The target is a serine/threonine protein phosphatase from Micrococcaceae.

Target sequence: MADDTTFPHVRGSDNEHVGYLRLSEDGRFVPIDLMWNELAGPQELTDAEALLEELGLSYLAEDWLLDVEDHPEPVKVRIREITPERITVASADYGYPADIGTPFVLPNPAPALRRA

Starting minibinder sequence: SLAYRIRLAEVIVRRLASLMPGADPGLLNEIRRLLEDNANASEKDIRRMLKERFPGLSDSITDLFVYLYANAKQNGLFGHLRMFFEELIRLANQ

Computed backbone of the complex, before any changes:
Amino acid sequence: MADDTTFPHVRGSDNEHVGYLRLSEDGRFVPIDLMWNELAGPQELTDAEALLEELGLSYLAEDWLLDVEDHPEPVKVRIREITPERITVASADYGYPADIGTPFVLPNPAPALRRA
Amino acid sequence: SLAYRIRLAEVIVRRLASLMPGADPGLLNEIRRLLEDNANASEKDIRRMLKERFPGLSDSITDLFVYLYANAKQNGLFGHLRMFFEELIRLANQ
Repeated sequence: MADDTTFPHVRGSDNEHVGYLRLSEDGRFVPIDLMWNELAGPQELTDAEALLEELGLSYLAEDWLLDVEDHPEPVKVRIREITPERITVASADYGYPADIGTPFVLPNPAPALRRA
Repeated sequence: SLAYRIRLAEVIVRRLASLMPGADPGLLNEIRRLLEDNANASEKDIRRMLKERFPGLSDSITDLFVYLYANAKQNGLFGHLRMFFEELIRLANQ
């Protein structure tokens, strides 16, 4: 979640928003991905930028698992859209929900969403 | 928005001031001039120039000046560097 010390980071090579840098009290930077995960502890600026730029956006295209209330098995999903406040995923699992492509709108960060 | 972008720069300025209590205004003006005179430099080049010309600055302080430079360029505030440095001088010496 954004606060007053967190800055969006745009990769200079393609102007893609690849994450955030949080400015710590000691003047170092914490690299944070688009799903609000801290990639490392406080780093020098260049190192924090490199971690975000090397990570890029490819992790968003992977398979993810969504925990659904009252369902014993997680649902396989793909991320369709991400903003600082919301993640939209679509089902990739014929078993639940019944139709491929069923959208789920989640908060960002999404505690119910995890790597497959 | 312009207000959000100014607020980001002010966060960096306040962090610099907290790390540079009592900083000499002459030093801060020299740093400002180096940044203004090198508007087309990369972050890597600005960092190198700062370390070479001001070797007494810690790595954290140097990185914050690099970040202020980069942030100001990205957000269309490079022409406001004098204003940000005047604020830095005031906060570091209050």

All structures and binding changes described here were predicted by computation rather than measured.

## Variant 1: S60E

When S60E was applied to the binder, contact with the target was predicted to weaken sharply. On helix 4, S60 had hydrogen-bonded to the backbone of target D26 and rested against G27. The variant could not be placed reliably, perhaps because a long, negative side chain suited this acidic loop poorly. The starting design remained the reference, the best design so far.

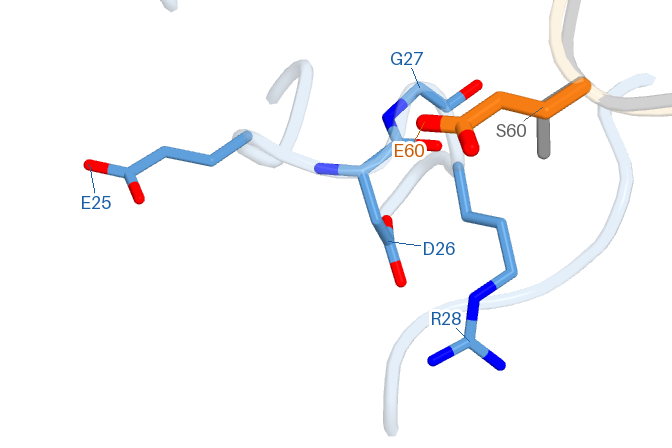
S60E overlaid on the earlier pose near target E25, D26, G27 and R28, with the old side chain gray, the new one orange and target residues blue. Only one of the repeated predictions is pictured each time, with dashes for its possible hydrogen bonds; only those that persist from model to model count as bonds in the text.

## Variant 2: Y67E

In the model, Y67E left the binder far worse at binding. The helix 4 tyrosine had lain against target F7, L21, F29 and L45. No dependable complex emerged with glutamate, probably because a charge could not replace a ring on that hydrophobic patch. The swap was dropped.

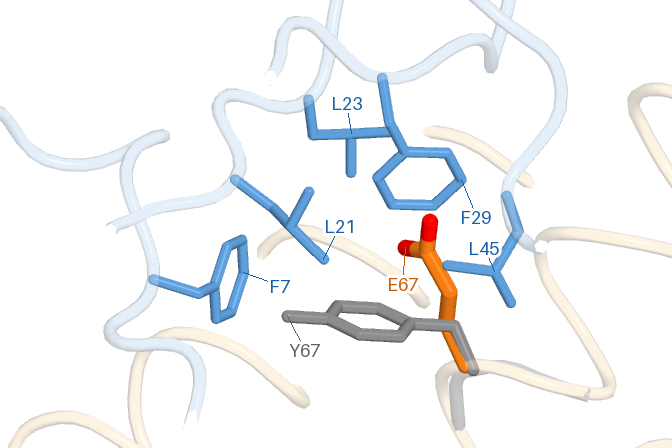
Y67E overlaid on the earlier pose, with target F7, L21, L23, F29 and L45.

## Variant 3: L8Y

Carrying L8Y, the binder was expected to bind more readily. Leucine on helix 1 had touched target F7, whereas tyrosine reached P8 as well. The broader ring surface may have outweighed a lost contact between binder L64 and target G27. This variant became the reference.

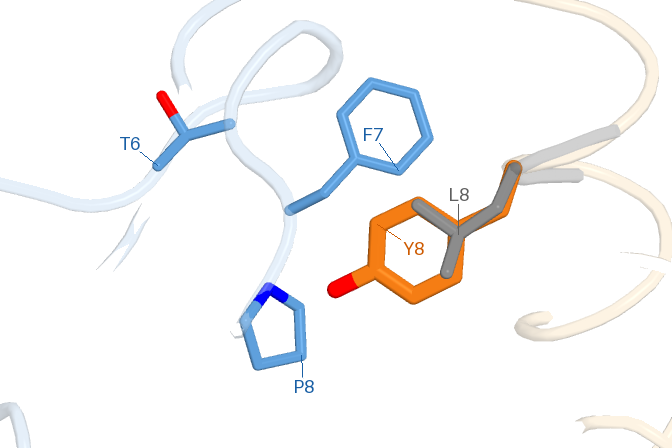
L8Y beside target T6, F7 and P8.

## Variant 4: R15E

With R15E, the predicted interaction weakened greatly. The helix 1 arginine had leaned on target L23 and E25 and hydrogen-bonded to the backbone of S24. The variant's placement was uncertain, but glutamate could not donate such a bond and was probably repelled by the acidic loop. R15 stayed.

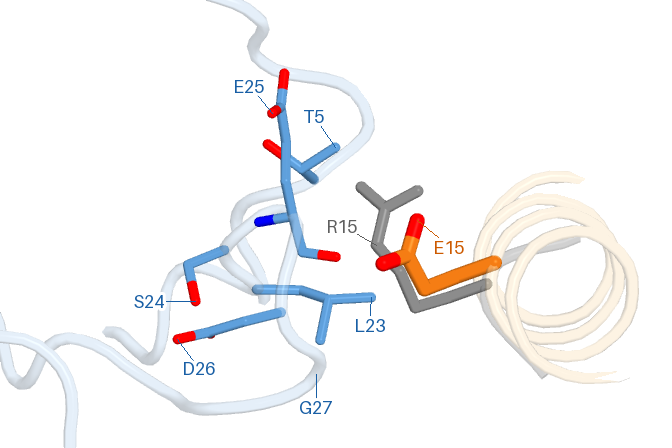
R15E with target T5, L23, S24, E25, D26 and G27.

## Variant 5: L19E

L19E appeared in the model to make a much poorer binder. L19, on helix 1, had only grazed target E25, D26 and G27, yet its replacement left no reliable binding arrangement. Placing a carboxylate beside acidic residues may have mattered more than the little packing lost. The reference was unchanged.

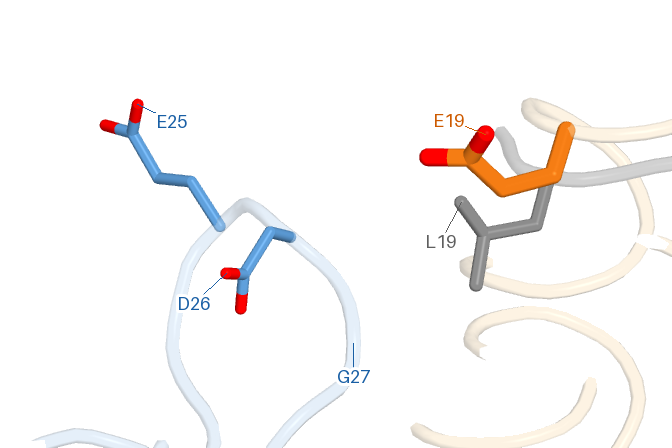
L19E near target E25, D26 and G27.

## Variant 6: Y67F

After Y67F, the binder was predicted to engage the target more readily. Phenylalanine still met target F7, F29 and L45, though no longer L21, and shedding the hydroxyl plausibly suited this nonpolar patch. Elsewhere, binder Y8 gained a hydrogen bond to the backbone of target T6, while binder R47 lost one to target T46. The swap joined L8Y in the reference.

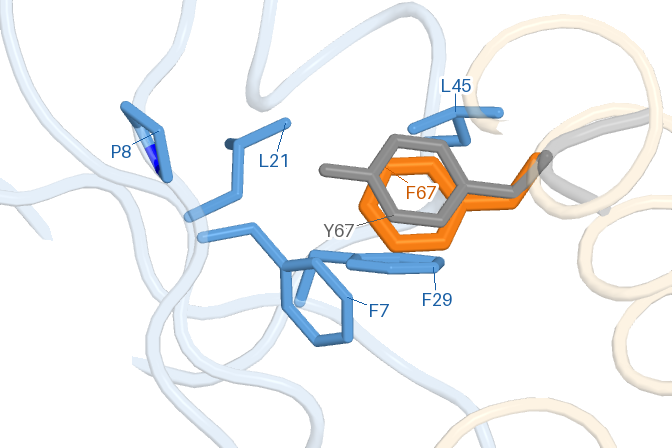
Y67F among target F7, P8, L21, F29 and L45.

## Variant 7: R7F+D59P

When R7F+D59P was introduced, predicted binding stayed about the same. On helix 1, phenylalanine settled against target D4, which arginine had only brushed. On helix 4, proline removed a negative charge near target E44. Binder L19 gained contact with target D26, but binder Y8 lost its bond to target T6, and binder V66 parted from target L45. Gains and losses may have cancelled, and neither swap was kept.

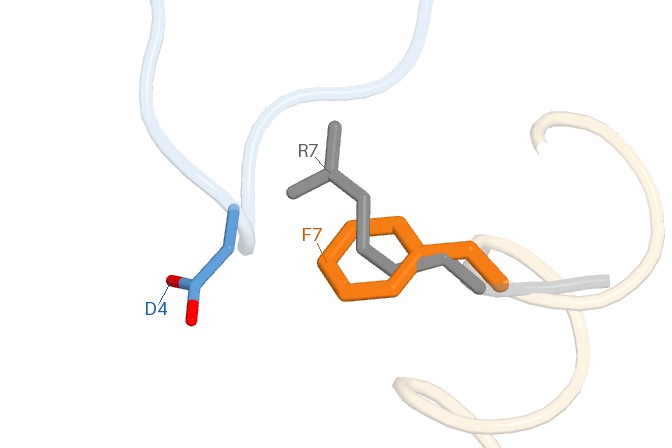
R7F beside target D4.

## Variant 8: L19Y

As modelled, L19Y left the binder much less able to bind. Unlike leucine, tyrosine hydrogen-bonded to the backbone of target E25 and G27 and pressed against G27. However, binder R15 lost contact with target E25, and binder S60 lost its hold on target D26 and G27. The bulky ring seemed to gain its contacts at the expense of more useful ones, and it was discarded.

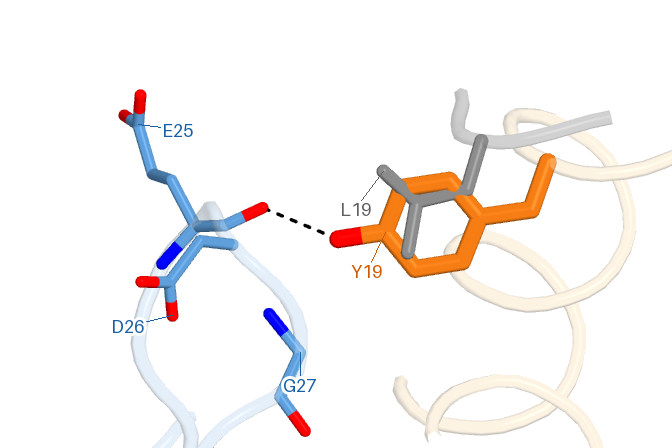
L19Y with target E25, D26 and G27.

## Variant 9: R7N

With R7N, the binder was expected to bind much as before. Asparagine, like arginine, only skimmed target D4, suggesting a peripheral position. Binder R47 regained its hydrogen bond to target T46 without evident benefit. The reference stood.

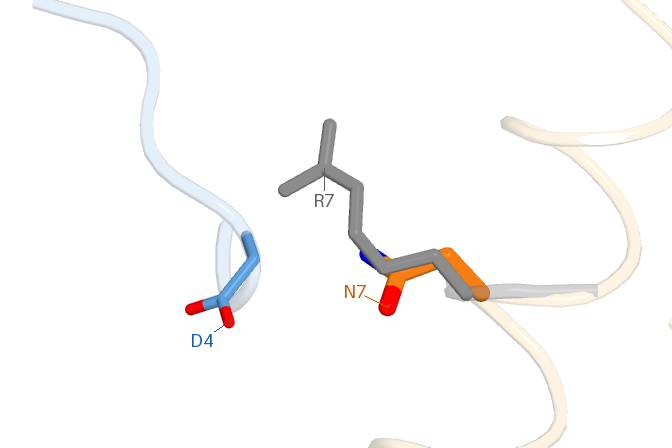
R7N near target D4.

## Variant 10: L19Y+R47L

Applying L19Y+R47L was predicted to weaken the interaction. Tyrosine again bonded to the backbone of target E25 and G27, while binder R15 and S60 lost their packing against those residues. On helix 3, leucine gave up arginine's glancing contact with target E44. The setback was milder than with L19Y alone, possibly because binder S60 kept its hydrogen bond. Neither swap was retained.

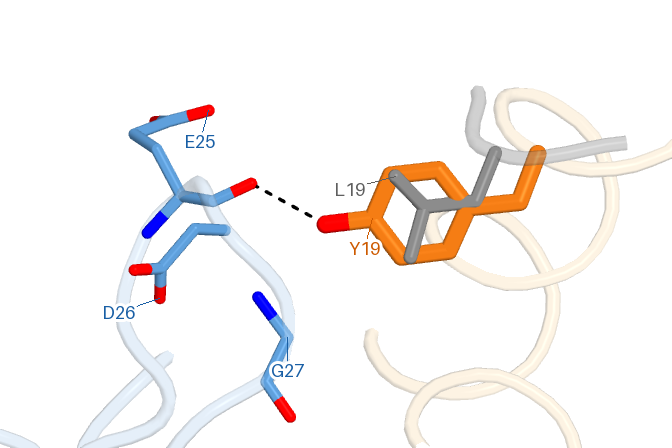
The L19Y swap of this pair, beside target E25, D26 and G27.

## Variant 11: D63E+F67Y

In the model, D63E+F67Y made binding far worse, and no trustworthy complex emerged. On helix 4, D63 had touched target L45 and hydrogen-bonded to its backbone, while F67 had occupied the hydrophobic patch. Tyrosine had already proved less favorable there, but it had supported a bound structure, so the longer acid at position 63 probably added to the damage. Both swaps were dropped.

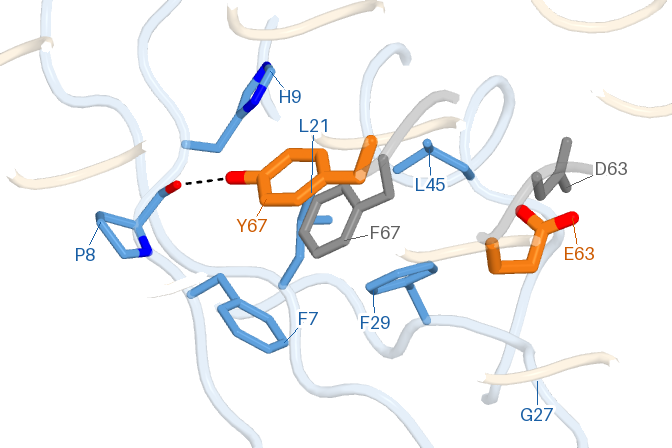
D63E+F67Y with target F7, P8, H9, L21, G27, F29 and L45.

## Variant 12: Y8K

Bearing Y8K, the binder was predicted to bind more readily. Lysine gave up tyrosine's contact with target P8 but stayed against F7, and it hydrogen-bonded to the backbone of D3 and D4 as well as T6. Its hydrocarbon stem could presumably cover the ring while its amine reached carbonyls in the acidic loop. Binder R47 also regained its bond to target T46. This variant became the reference.

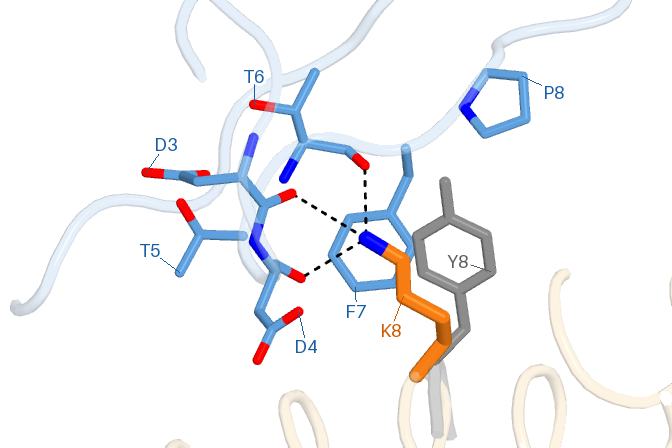
Y8K along target D3, D4, T5, T6, F7 and P8.

## Variant 13: V11I

When V11I was made, the computed interaction persisted essentially unchanged. Both side chains sat against target D4, T5 and F7 from helix 1. The extra carbon apparently fitted without finding a new partner, and valine was retained.

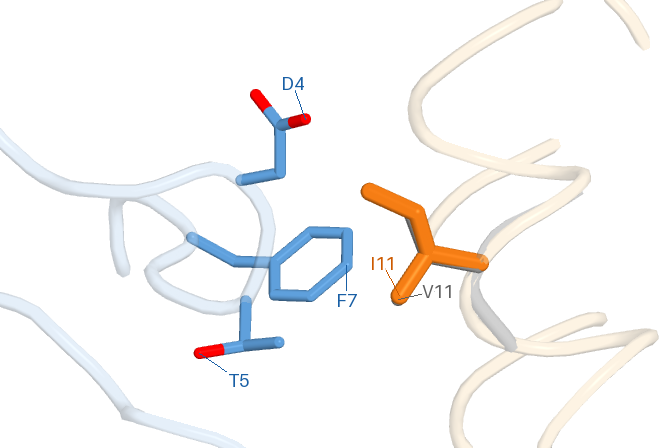
V11I beside target D4, T5 and F7.

## Variant 14: R15L+D63I

R15L+D63I left the modelled binder far worse at binding, with no credible placement on the target. Neither nonpolar replacement could supply the hydrogen bonds that binder R15 and D63 had made to the backbone of target S24 and L45, respectively. That was a likely cause, although the loss could not be divided between the swaps. Both were rejected.

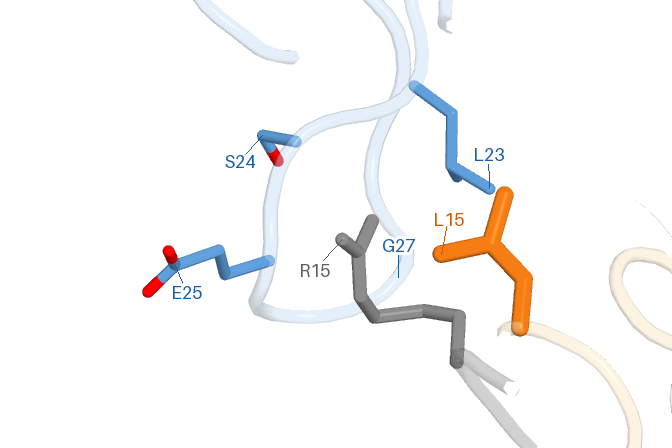
R15L with target L23, S24, E25 and G27.

## Variant 15: D63R

With D63R, the binder was expected to bind far less readily. Arginine formed a salt bridge with target E44, hydrogen-bonded to T46 and still touched L45, while binder L64 gained contact with target F29. Yet aspartate's bond to the target L45 backbone disappeared, as did the contacts of binder V66 with target L45 and binder R47 with target T46. A short hydrogen-bond acceptor seemed to matter more here than a complementary charge. D63 stayed.

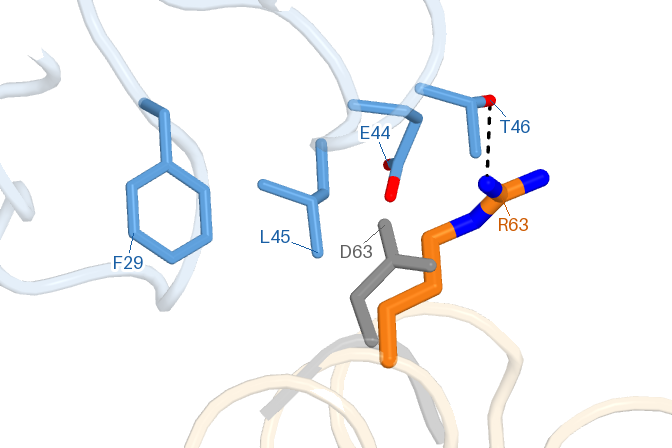
D63R among target F29, E44, L45 and T46.

## Variant 16: L64V+A70K

When L64V+A70K was applied to helix 4, contact with the target was predicted to strengthen. Valine preserved leucine's packing against target L23 and G27. Lysine formed a salt bridge with target E49, where alanine had made no lasting contact. Binder R15 and L19 gained packing against target S24 and D26, while binder R7 lost a salt bridge to target D4 and binder R47 its bond to target T46. The new charge pair was a plausible explanation, but neither swap was tested alone. Both entered the reference.

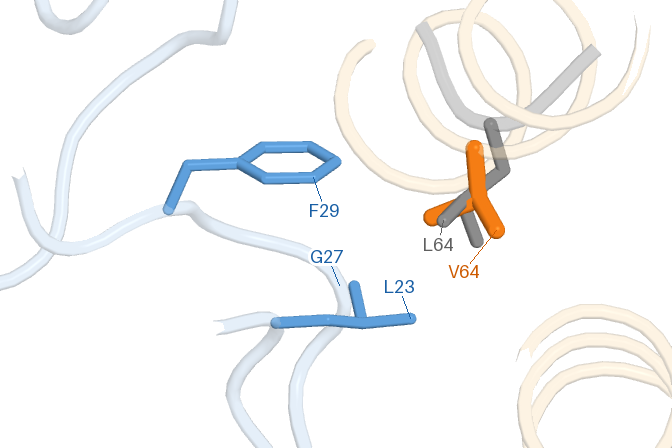
L64V beside target L23, G27 and F29.

## Variant 17: F67W

In the model, F67W appeared to impair binding. Tryptophan kept phenylalanine's contacts with target F7, F29 and L45 and added L21, so lost contacts did not explain the result. Tyrosine had also reached target L21 and fared worse than phenylalanine, suggesting that the patch preferred a smaller, wholly nonpolar ring. F67 was kept.

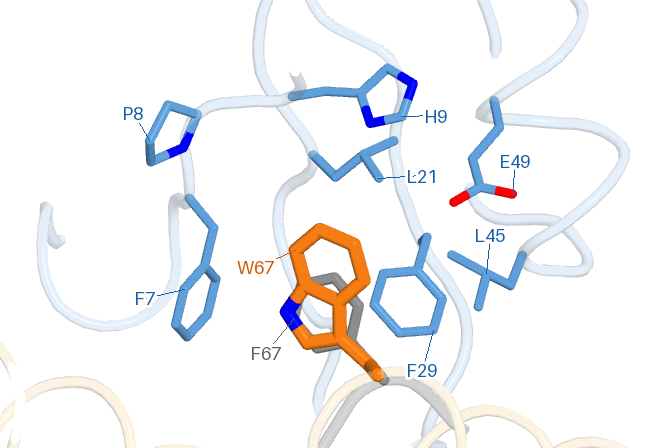
F67W with target F7, P8, H9, L21, F29, L45 and E49.

## Variant 18: S60N

Carrying S60N, the binder was predicted to bind about as before. Asparagine preserved serine's hydrogen bond to the target D26 backbone and its contact with G27, and also reached R28. Unlike glutamate, a compact, neutral polar residue seemed able to stand in for serine. The reference did not change.

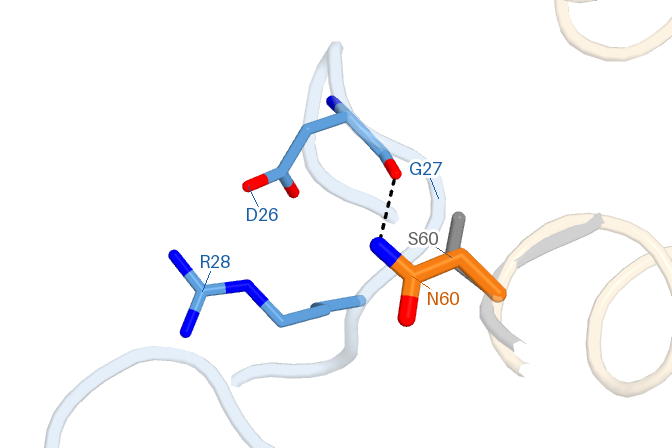
S60N near target D26, G27 and R28.

## Variant 19: K8V+D63N

With K8V+D63N, the computed interaction weakened. Valine still touched target F7 but lacked lysine's bonds to the backbone of D4 and T6. Asparagine stayed against target L45 but hydrogen-bonded to E44 instead of the L45 backbone. Binder S60 also lost its bond to target D26. These losses probably outweighed a restored bond from binder R47 to target T46 and eased repulsion between binder D59 and target E44. Neither swap could be blamed alone, and neither was kept.

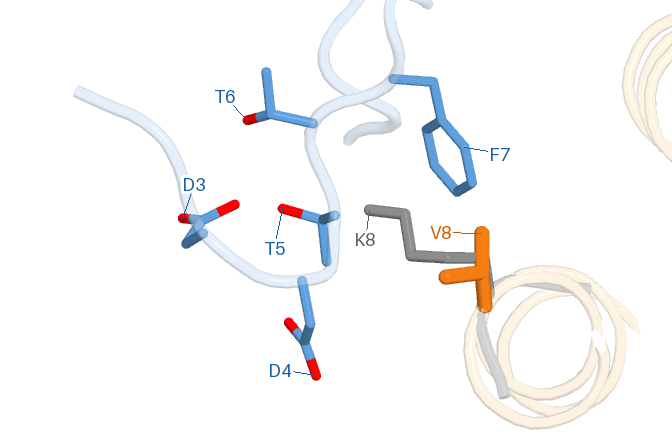
K8V along target D3, D4, T5, T6 and F7.

## The final design

The best design overall was variant 16, which differed from the start by L8K+L64V+Y67F+A70K. It was predicted to bind far better than the starting design, and its interface was modelled with confidence.

Final sequence: SLAYRIRKAEVIVRRLASLMPGADPGLLNEIRRLLEDNANASEKDIRRMLKERFPGLSDSITDVFVFLYKNAKQNGLFGHLRMFFEELIRLANQ

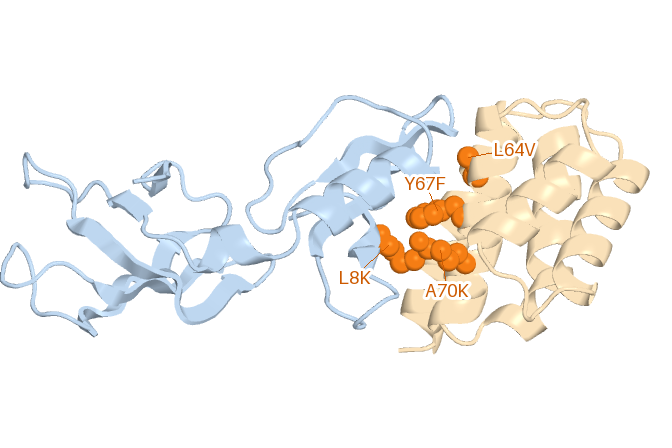
The whole final complex, with the target pale blue, the binder pale orange and the side chains that differ from the start as orange spheres.

## What the target wants from a binder

The predictions favored a hydrophobic center flanked by hydrogen bonds to the target's backbone. On binder helix 1, this meant lysine at position 8 to reach the target's acidic N-terminal loop, aliphatic residues at 11 and 12 against target F7, and arginine at 15 to bond with target S24. On helix 4, it meant a small, neutral polar residue at 60 for target D26, aspartate at 63 for the target L45 backbone, and phenylalanine at 67 against target F7, F29 and L45. Valine at 64 and lysine at 70, the latter facing target E49, were favored as a pair.

The predictions disfavored glutamate at binder positions 15, 19 and 60, near the target's acidic E25 and D26, as well as tyrosine in place of leucine at 19, arginine at 63, and an acid or a larger ring at 67. Added contacts generally failed to help when they came at the cost of the existing hydrogen bonds to the target's backbone.